Mutating a minibinder against a DUF4325 protein

The target is a DUF4325 domain-containing protein from Rhodobacterales.

Target sequence: MTKIDLVRLTKNKVRMLTGQIRGVESRALYSLDELEASGSPIQICAPESLEAITTSFVQGFLGATVYERGDEAVDALYDFSLLPKTLEDDFRVGIERLKLHSAARRRESP

Starting binder: MEDYKDAMDLIKKLEKYFEDNKDFRKLEDIFEKLQEKESKKAWKVFEKEMKKFKKYFEKNKKKDKKELKKKLKKFVKKLEKEIYKILEEEQ

Computed backbone of the complex, before any changes:
Amino acid sequence: MTKIDLVRLTKNKVRMLTGQIRGVESRALYSLDELEASGSPIQICAPESLEAITTSFVQGFLGATVYERGDEAVDALYDFSLLPKTLEDDFRVGIERLKLHSAARRRESP
Amino acid sequence: MEDYKDAMDLIKKLEKYFEDNKDFRKLEDIFEKLQEKESKKAWKVFEKEMKKFKKYFEKNKKKDKKELKKKLKKFVKKLEKEIYKILEEEQ
């Protein structure tokens, strides 16, 4: 089981993670493609200073997980239980939006 | 750094309302830069303009989404001009 701490992104001064590009860059920083391929669960934790995460950030951070591995892959691979409720909820809103986008892409792409 | 909570709350409301709007994404970029640079002058301008837009948004969100998109575009364009100028001058 691997634990990743969002403090590497916030550096204890950023209070809201936002931006799809930032999400993609953060995915690369933590090597999530490799961690996901290992099959071990990935636990997410965050510093107290982080108060919110936008759906655009989640789209960049976890988009590849959903689009490449399936709608249920995030639940199989990630553990958000170490996060405060509000941040866990922010992740879940973004994940549900990703699932909607993924379904729409499948309908448009034979 | 003083009213981040109000700004974060509005940003989340706007994201939900506008979804994948490109001008909203530019607003996110401005806010990200403000959090990193910690400029009091730029923050005051941002806060003042966000309060004006919040009032307009709350008054009009149930009426005309097309006009709200036009207003968002103008709002963001003004912020880009004013905020990035301040940040460049402080660099």
């Amino acid at each position: 089981m691997t634990k990743i701490d969002l403090v590497r992104l916030t550096k204890n001064k950023v209070r809201m993670l936002t931006g799809q590009i930032r999400g993609v860059e953060s995915r690369a920083l933590y090597s999530l493609d490799e961690l996901e391929a290992s099959g071990s669960p990935i636990q997410i934790c965050a510093p107290e200073s982080l108060e919110a995460i936008t759906t655009s950030f989640v789209q960049g951070f976890l988009g590849a997980t959903v689009y490449e591995r399936g709608d249920e892959a995030v639940d199989a691979l990630y553990d958000f239980s170490l996060l405060p409720k509000t941040l866990e909820d922010d992740f879940r809103v973004g994940i549900e939006r990703l699932k909607l986008h993924s379904a729409a892409r499948r309908r448009e792409s034979p | 750094m003083e009213d981040y909570k109000d700004a974060m709350d509005l940003i989340k409301k706007l994201e939900k309302y506008f979804e994948d709007n490109k001008d909203f994404r530019k607003l996110e970029d401005i806010f990200e830069k403000l959090q990193e640079k910690e400029s009091k002058k730029a923050w005051k301008v941002f806060e003042k303009e966000m309060k004006k837009f919040k009032k307009y948004f709350e008054k009009n969100k149930k009426k005309d989404k097309k006009e709200l998109k036009k207003k968002l575009k103008k709002f963001v364009k003004k912020l880009e001009k004013e905020i990035y100028k301040i940040l460049e001058e402080e660099q």

All structures and effects described here come from computational predictions of the binding interface, not from measurements.

Step 1. Problem: What comes of mutating the binder's glutamate 28 to alanine and glutamine 35 to threonine? Solution: The calculation strongly disfavors the pair and cannot place the binder reliably. In the starting design, our baseline, these second-helix residues supply hydrogen bonds: Glu28 to target Thr18, Thr54 and Ser56, and Gln35 to the backbone of target Arg15 and Met16. Shorter side chains probably cannot maintain that network.

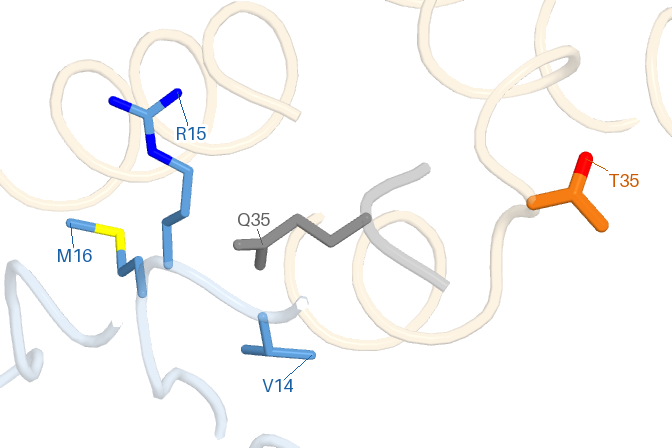
Glutamine 35 to threonine, overlaid on the baseline pose near target Val14, Arg15 and Met16, with the old side chain gray, the new orange and target residues blue. Each close-up shows one of several predicted models, with close polar atoms joined by dashes; only those that persist from model to model count as bonds in the text.

Step 2. Problem: How does glutamate 32 to glutamine fare in the second helix? Solution: It is a better predicted binder and becomes the baseline. The neutral amide gives up a salt bridge to target Arg22 but still rests against it, and now touches target Thr18 and hydrogen-bonds to its backbone. Binder Lys12 also gains a backbone bond to target Ile53. These additions apparently outweigh the lost charge pair.

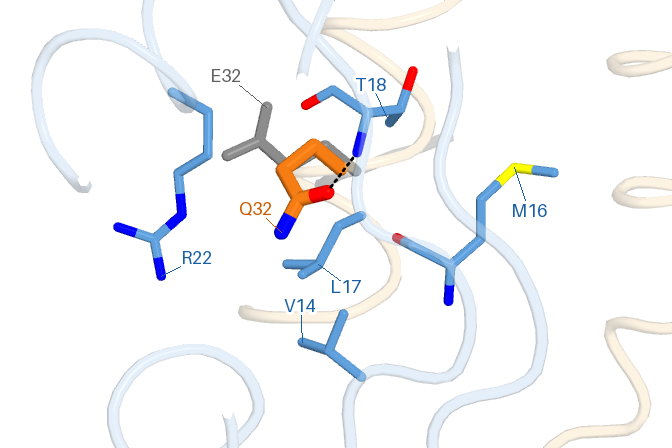
Glutamate 32 to glutamine, near target Thr18 and Arg22.

Step 3. Problem: What about aspartate 3 to methionine with phenylalanine 31 to arginine? Solution: This is a far poorer predicted binder, with no dependable placement. Binder Asp3 only grazes target Arg15, whereas binder Phe31 lies against target Met16. Putting a charge at that nonpolar contact is the likelier cause.

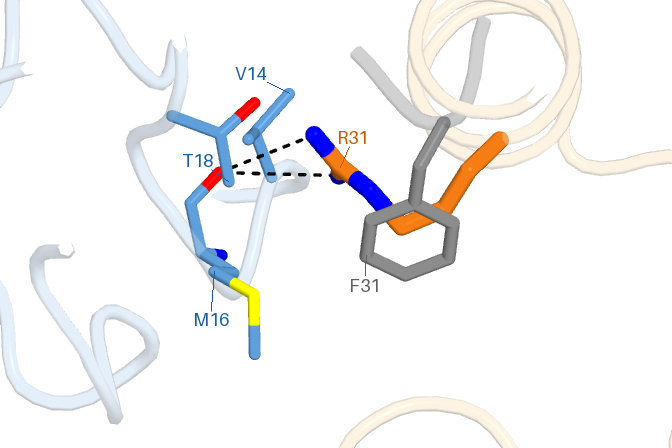
Phenylalanine 31 to arginine, near target Val14, Met16 and Thr18.

Step 4. Problem: What follows from glutamate 15 to aspartate, aspartate 20 to glutamate and glutamate 28 to alanine? Solution: The calculation disfavors the trio. Binder Asp15, in the first helix, hydrogen-bonds to target Thr55 and Ser56, while loop residue Glu20 swaps a salt bridge with target Arg97 for a bond to His101. Binder Ala28 still touches target Thr18 but loses glutamate's hydrogen bonds, plausibly costing more than is gained.

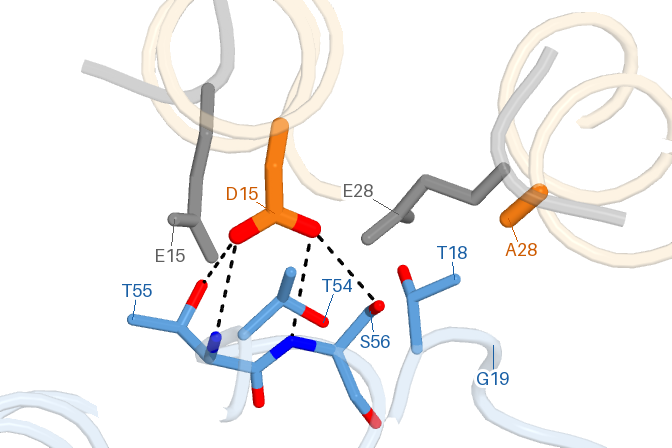
Glutamate 15 to aspartate and glutamate 28 to alanine, near target Thr18, Thr54, Thr55 and Ser56.

Step 5. Problem: Does the second helix accept glutamate 28 to methionine and phenylalanine 31 to valine? Solution: The result is a much poorer predicted binder. Binder Met28 stays against target Thr18 but loses the bonds to Thr54 and Ser56, and the smaller Val31 no longer reaches target Met16. Either loss could be responsible.

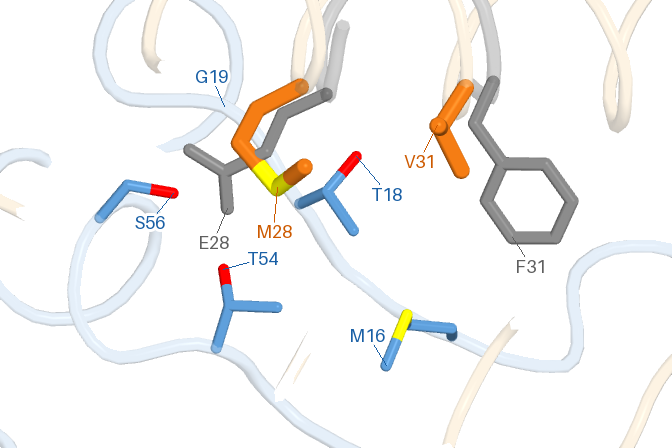
Glutamate 28 to methionine and phenylalanine 31 to valine, near target Met16, Thr18, Thr54 and Ser56.

Step 6. Problem: How do arginine 25 to serine, glutamate 28 to aspartate and glutamate 38 to leucine perform? Solution: They are heavily disfavored by the calculation, and the binder's position becomes uncertain. In the baseline, Arg25 hydrogen-bonds to target Gln20 and Gln59, and Glu38 touches target Lys13. Binder Asp28 keeps its charge but may be too short for glutamate's partners.

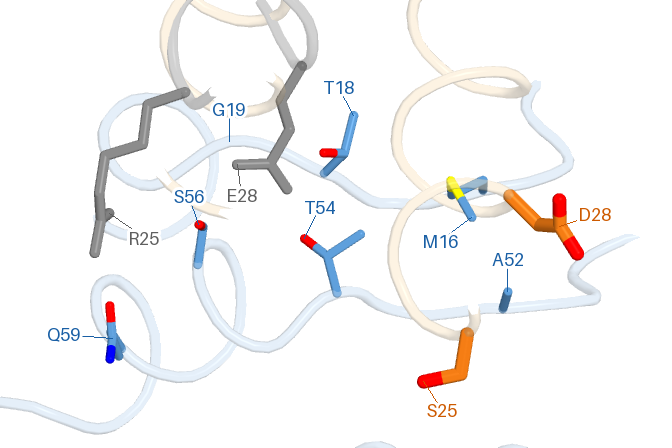
Glutamate 28 to aspartate and arginine 25 to serine, overlaid on the baseline pose near target Thr18, Thr54, Ser56 and Gln59.

Step 7. Problem: What does methionine 8 to phenylalanine do in the first helix? Solution: It makes a far poorer predicted binder. The ring meets the same target residues, Arg15, Met16 and Glu51, while binder Lys12 loses its bond to target Ile53. The contacts explain little, though a rigid ring may fit awkwardly here.

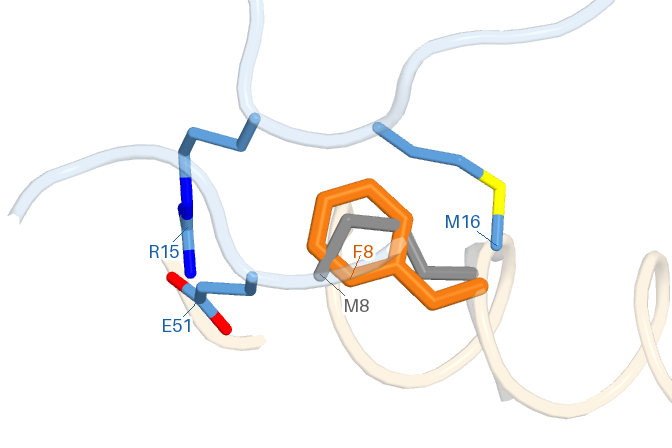
Methionine 8 to phenylalanine, near target Arg15, Met16 and Glu51.

Step 8. Problem: And tyrosine 4 to valine, earlier in that helix? Solution: The calculation is essentially indifferent, so the baseline stays. Both side chains lean on target Arg15, suggesting that this contact needs no aromatic ring.

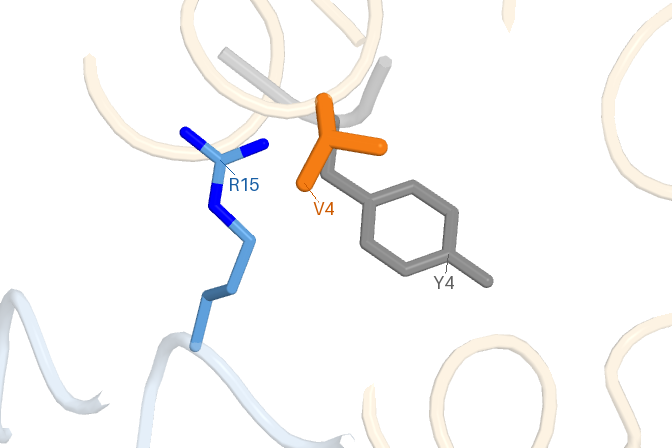
Tyrosine 4 to valine, beside target Arg15.

Step 9. Problem: Where do glutamate 15 to serine and glutamate 38 to tyrosine lead? Solution: They give a poorer predicted binder. Binder Ser15 still hydrogen-bonds to target Thr55 and adds Ser56, but loop residue Tyr38 finds no lasting partner. Binder Glu36 also loses its backbone bond to target Lys13, so that edge of the interface may be loosening.

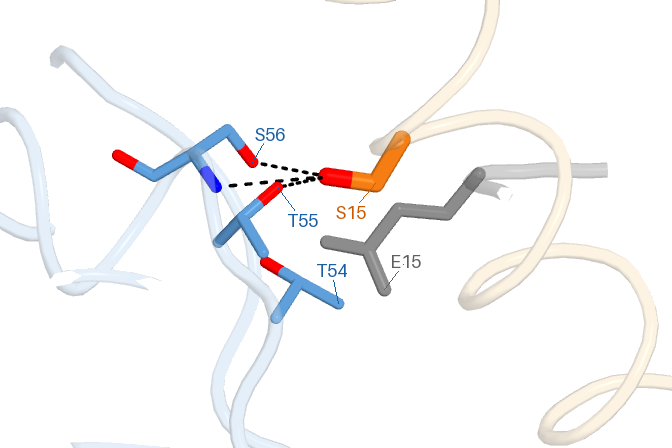
Glutamate 15 to serine, near target Thr54, Thr55 and Ser56.

Step 10. Problem: What is the effect of glutamate 19 to aspartate, glutamine 35 to serine and glutamate 36 to glutamine? Solution: The calculation disfavors them by a wide margin. Binder Asp19 keeps the salt bridge to target Arg97. However, Ser35 loses the bonds to the target's Arg15 and Met16 backbone, and Gln36 loses those to target Lys13 and Arg22. The damage probably lies in the second helix.

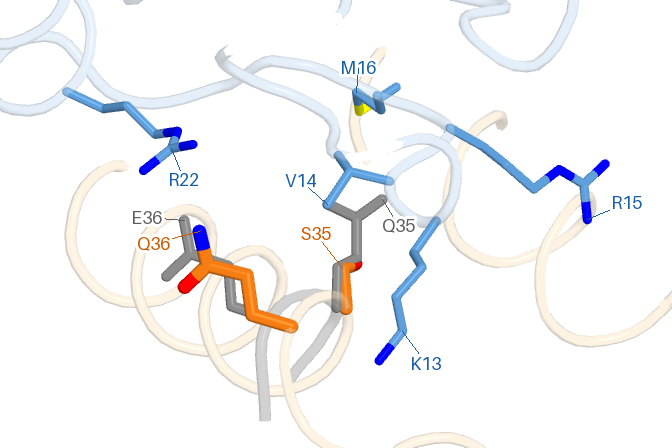
Glutamine 35 to serine and glutamate 36 to glutamine, near target Lys13, Arg15, Met16 and Arg22.

Step 11. Problem: Can the first helix take isoleucine 11 to threonine and glutamate 15 to arginine? Solution: The pair is a much poorer predicted binder, without a trustworthy bound arrangement. Binder Ile11 normally gives target Met16 a nonpolar neighbor, and Glu15 sits against target Thr54 and Thr55. Threonine may be too polar, or arginine too bulky.

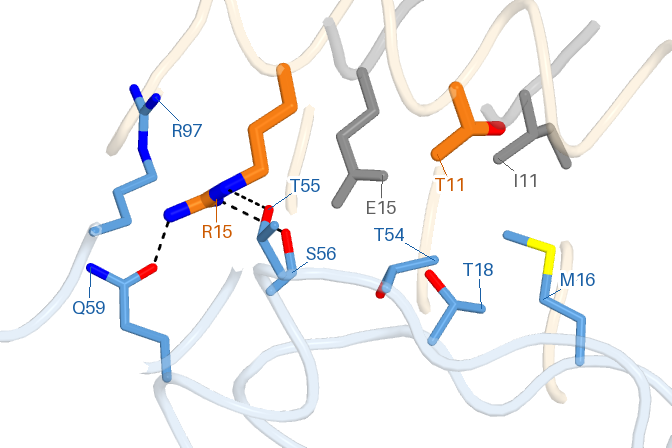
Glutamate 15 to arginine and isoleucine 11 to threonine, near target Met16, Thr54 and Thr55.

Step 12. Problem: What happens with methionine 8 to glutamine, aspartate 20 to glutamate and phenylalanine 31 to arginine? Solution: The calculation strongly disfavors the set and settles on no reliable complex. Two nonpolar neighbors of target Met16 turn polar at once, which probably matters more than lengthening the acid that pairs with target Arg97.

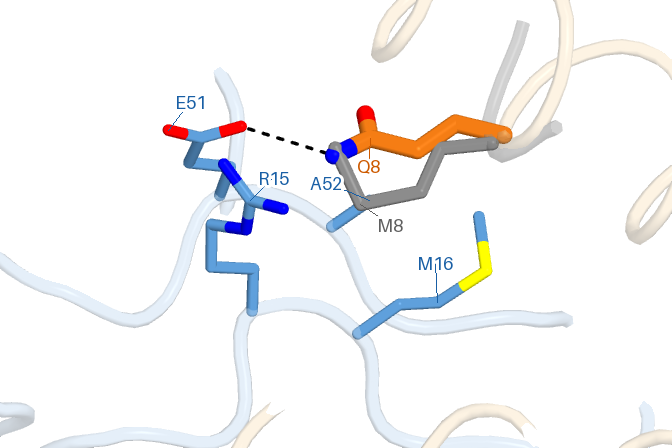
Methionine 8 to glutamine, near target Arg15, Met16 and Glu51.

Step 13. Problem: How does phenylalanine 31 to glutamine do alone? Solution: It is a far poorer predicted binder, again with no convincing placement. This isolates the binder's ring, whose contact with target Met16 looks central. Its loss could also account for steps 3, 5 and 12.

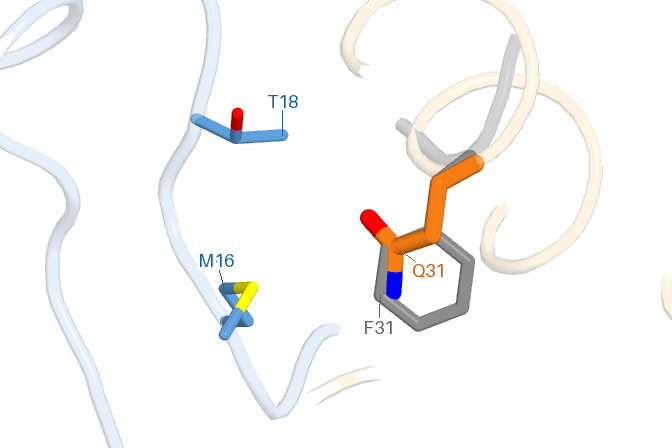
Phenylalanine 31 to glutamine, near target Met16 and Thr18.

Step 14. Problem: What do isoleucine 11 to leucine and glutamate 28 to tyrosine bring? Solution: They are sharply disfavored by the calculation. Binder Tyr28 touches target Met16, Thr18 and Thr54 but loses the bonds to Thr54 and Ser56. Binder Leu11 slips off target Met16, and Lys12 loses its salt bridge to target Asp90. Added bulk does not seem to replace these specific contacts.

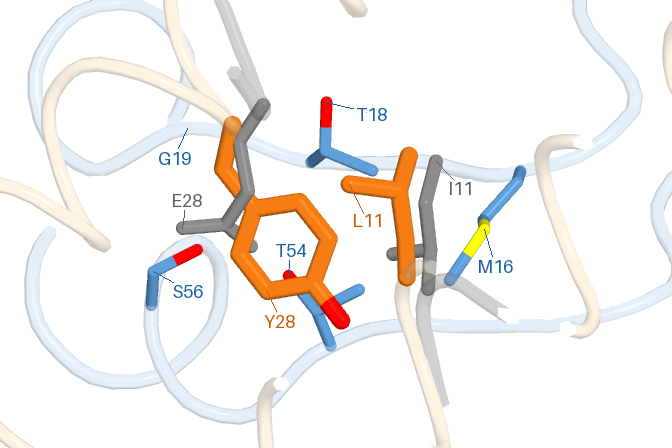
Glutamate 28 to tyrosine and isoleucine 11 to leucine, near target Met16, Thr18, Thr54 and Ser56.

Step 15. Problem: How about methionine 1 to isoleucine, glutamate 15 to histidine and arginine 25 to leucine? Solution: Together they make a much poorer predicted binder. Binder Ile1 gains a backbone bond to target Arg15, but His15 touches target Thr55 without hydrogen bonding, and Leu25 cannot bond to target Gln20 or Gln59. The lost polar contacts may explain the drop.

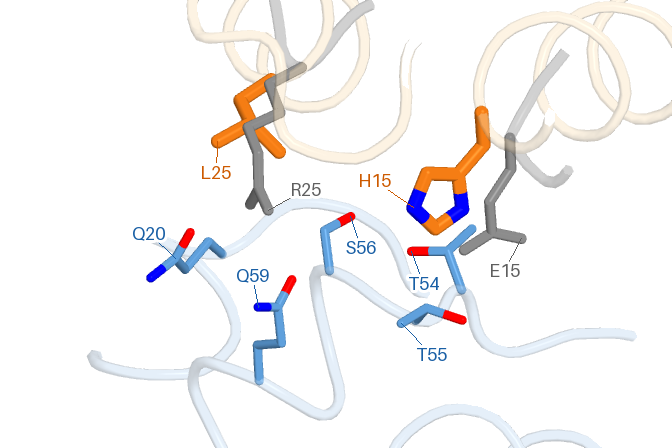
Glutamate 15 to histidine and arginine 25 to leucine, near target Gln20, Thr55 and Gln59.

Step 16. Problem: What results from glutamate 19 to lysine, arginine 25 to leucine and glutamate 36 to lysine? Solution: The calculation disfavors this combination. Binder Lys19 and Leu25 hold no steady target contact, and the salt bridges to target Arg97 and Arg22 disappear. Binder Lys36 puts a positive charge near target Arg22, where repulsion is likely.

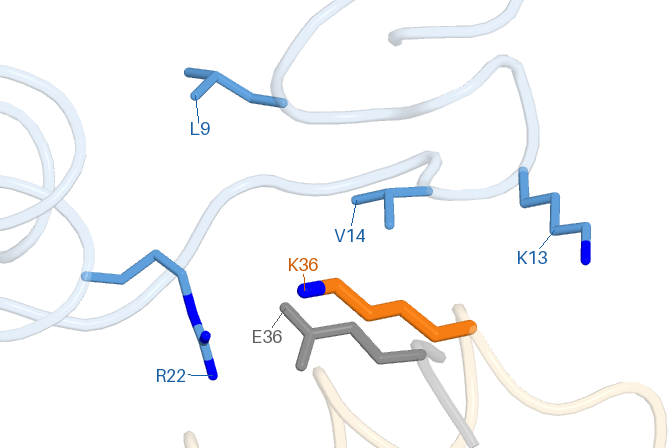
Glutamate 36 to lysine, near target Lys13, Val14 and Arg22.

Step 17. Problem: How do methionine 8 to isoleucine and glutamate 15 to glutamine compare? Solution: They give a far better predicted binder, and both enter the baseline. Binder Ile8 keeps target Arg15, Met16 and Glu51 as neighbors, while Gln15 still touches target Thr54 and bonds to the Thr55 backbone. The contacts do not explain the gain. A snugger branched side chain or one less partly buried charge could contribute.

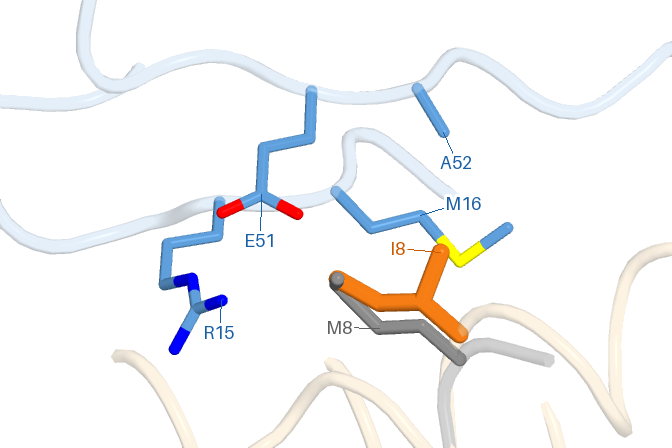
Methionine 8 to isoleucine, near target Arg15, Met16 and Glu51.

Step 18. Problem: What does isoleucine 8 to lysine change? Solution: The mutation is disfavored by the calculation. Binder Lys8 gains a salt bridge to target Glu51 and touches Met16 and Ala52, but leaves Arg15. A compact nonpolar fit seems worth more here than a charge pair.

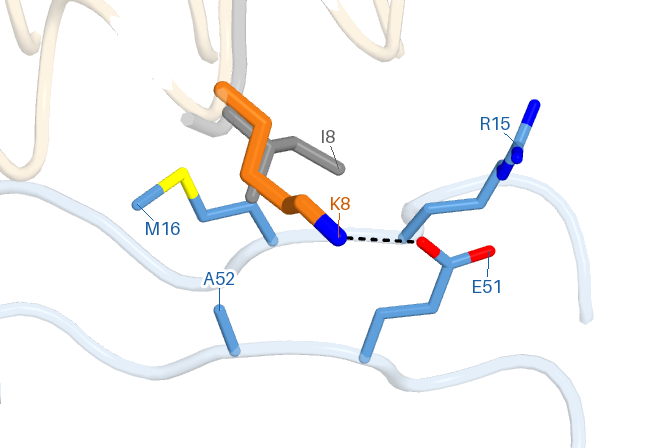
Isoleucine 8 to lysine, near target Arg15, Met16, Glu51 and Ala52.

Step 19. Problem: What comes of tyrosine 4 to methionine, arginine 25 to aspartate and glutamine 32 to tyrosine? Solution: The calculation favors the trio, and all three are kept. Binder Met4 stays against target Arg15, while Asp25 loses the bond to target Gln20. Binder Tyr32 trades hydrogen bonds with target Thr18 for a broad contact across Val14, Leu17 and Arg22. That surface may drive the gain, though no variant isolates it.

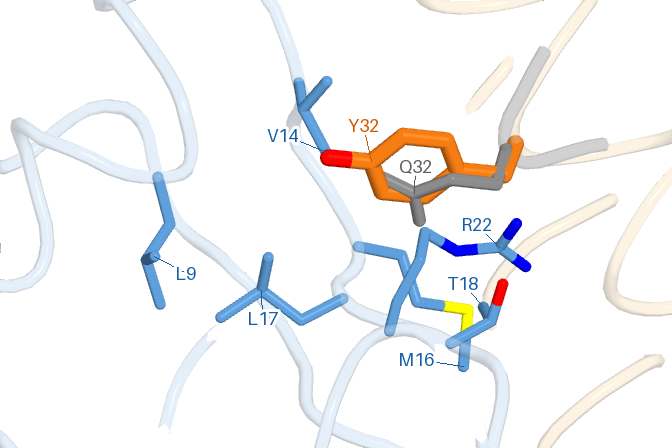
Glutamine 32 to tyrosine, near target Val14, Leu17, Thr18 and Arg22.

The best design comes from step 19. Carrying Met4, Ile8, Gln15, Asp25 and Tyr32, it is a far better predicted binder than the start, with a confidently modelled interface.

Final binder: MEDMKDAIDLIKKLQKYFEDNKDFDKLEDIFYKLQEKESKKAWKVFEKEMKKFKKYFEKNKKKDKKELKKKLKKFVKKLEKEIYKILEEEQ

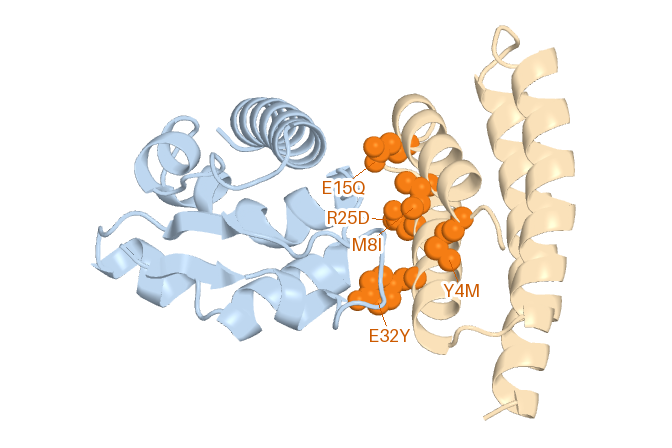
The final complex, with the target pale blue, the binder pale orange and side chains that differ from the start as orange spheres.

The predictions favor a nonpolar cradle around target Met16, built from binder Ile8, Ile11 and Phe31. They disfavor a ring or a charge at binder position 8 and a polar side chain at 31. Around this core they favor long hydrogen-bonding side chains: Gln15 for target Thr55, Glu28 for target Thr54 and Ser56, and Gln35 for the backbone of target Arg15 and Met16. The evidence for these three comes only from combined mutations.

At the edges, the favored design spreads Tyr32 over target Val14, Leu17 and Arg22, and pairs charges: binder Lys12 with target Asp90, Glu19 and Asp20 with target Arg97, and Asp29 with target Arg22. Binder position 4 looks tolerant, and 25 need not be arginine. The predictions advise against shortening binder residues 28 or 35, or placing positive charges opposite the target's Arg22 and Arg97.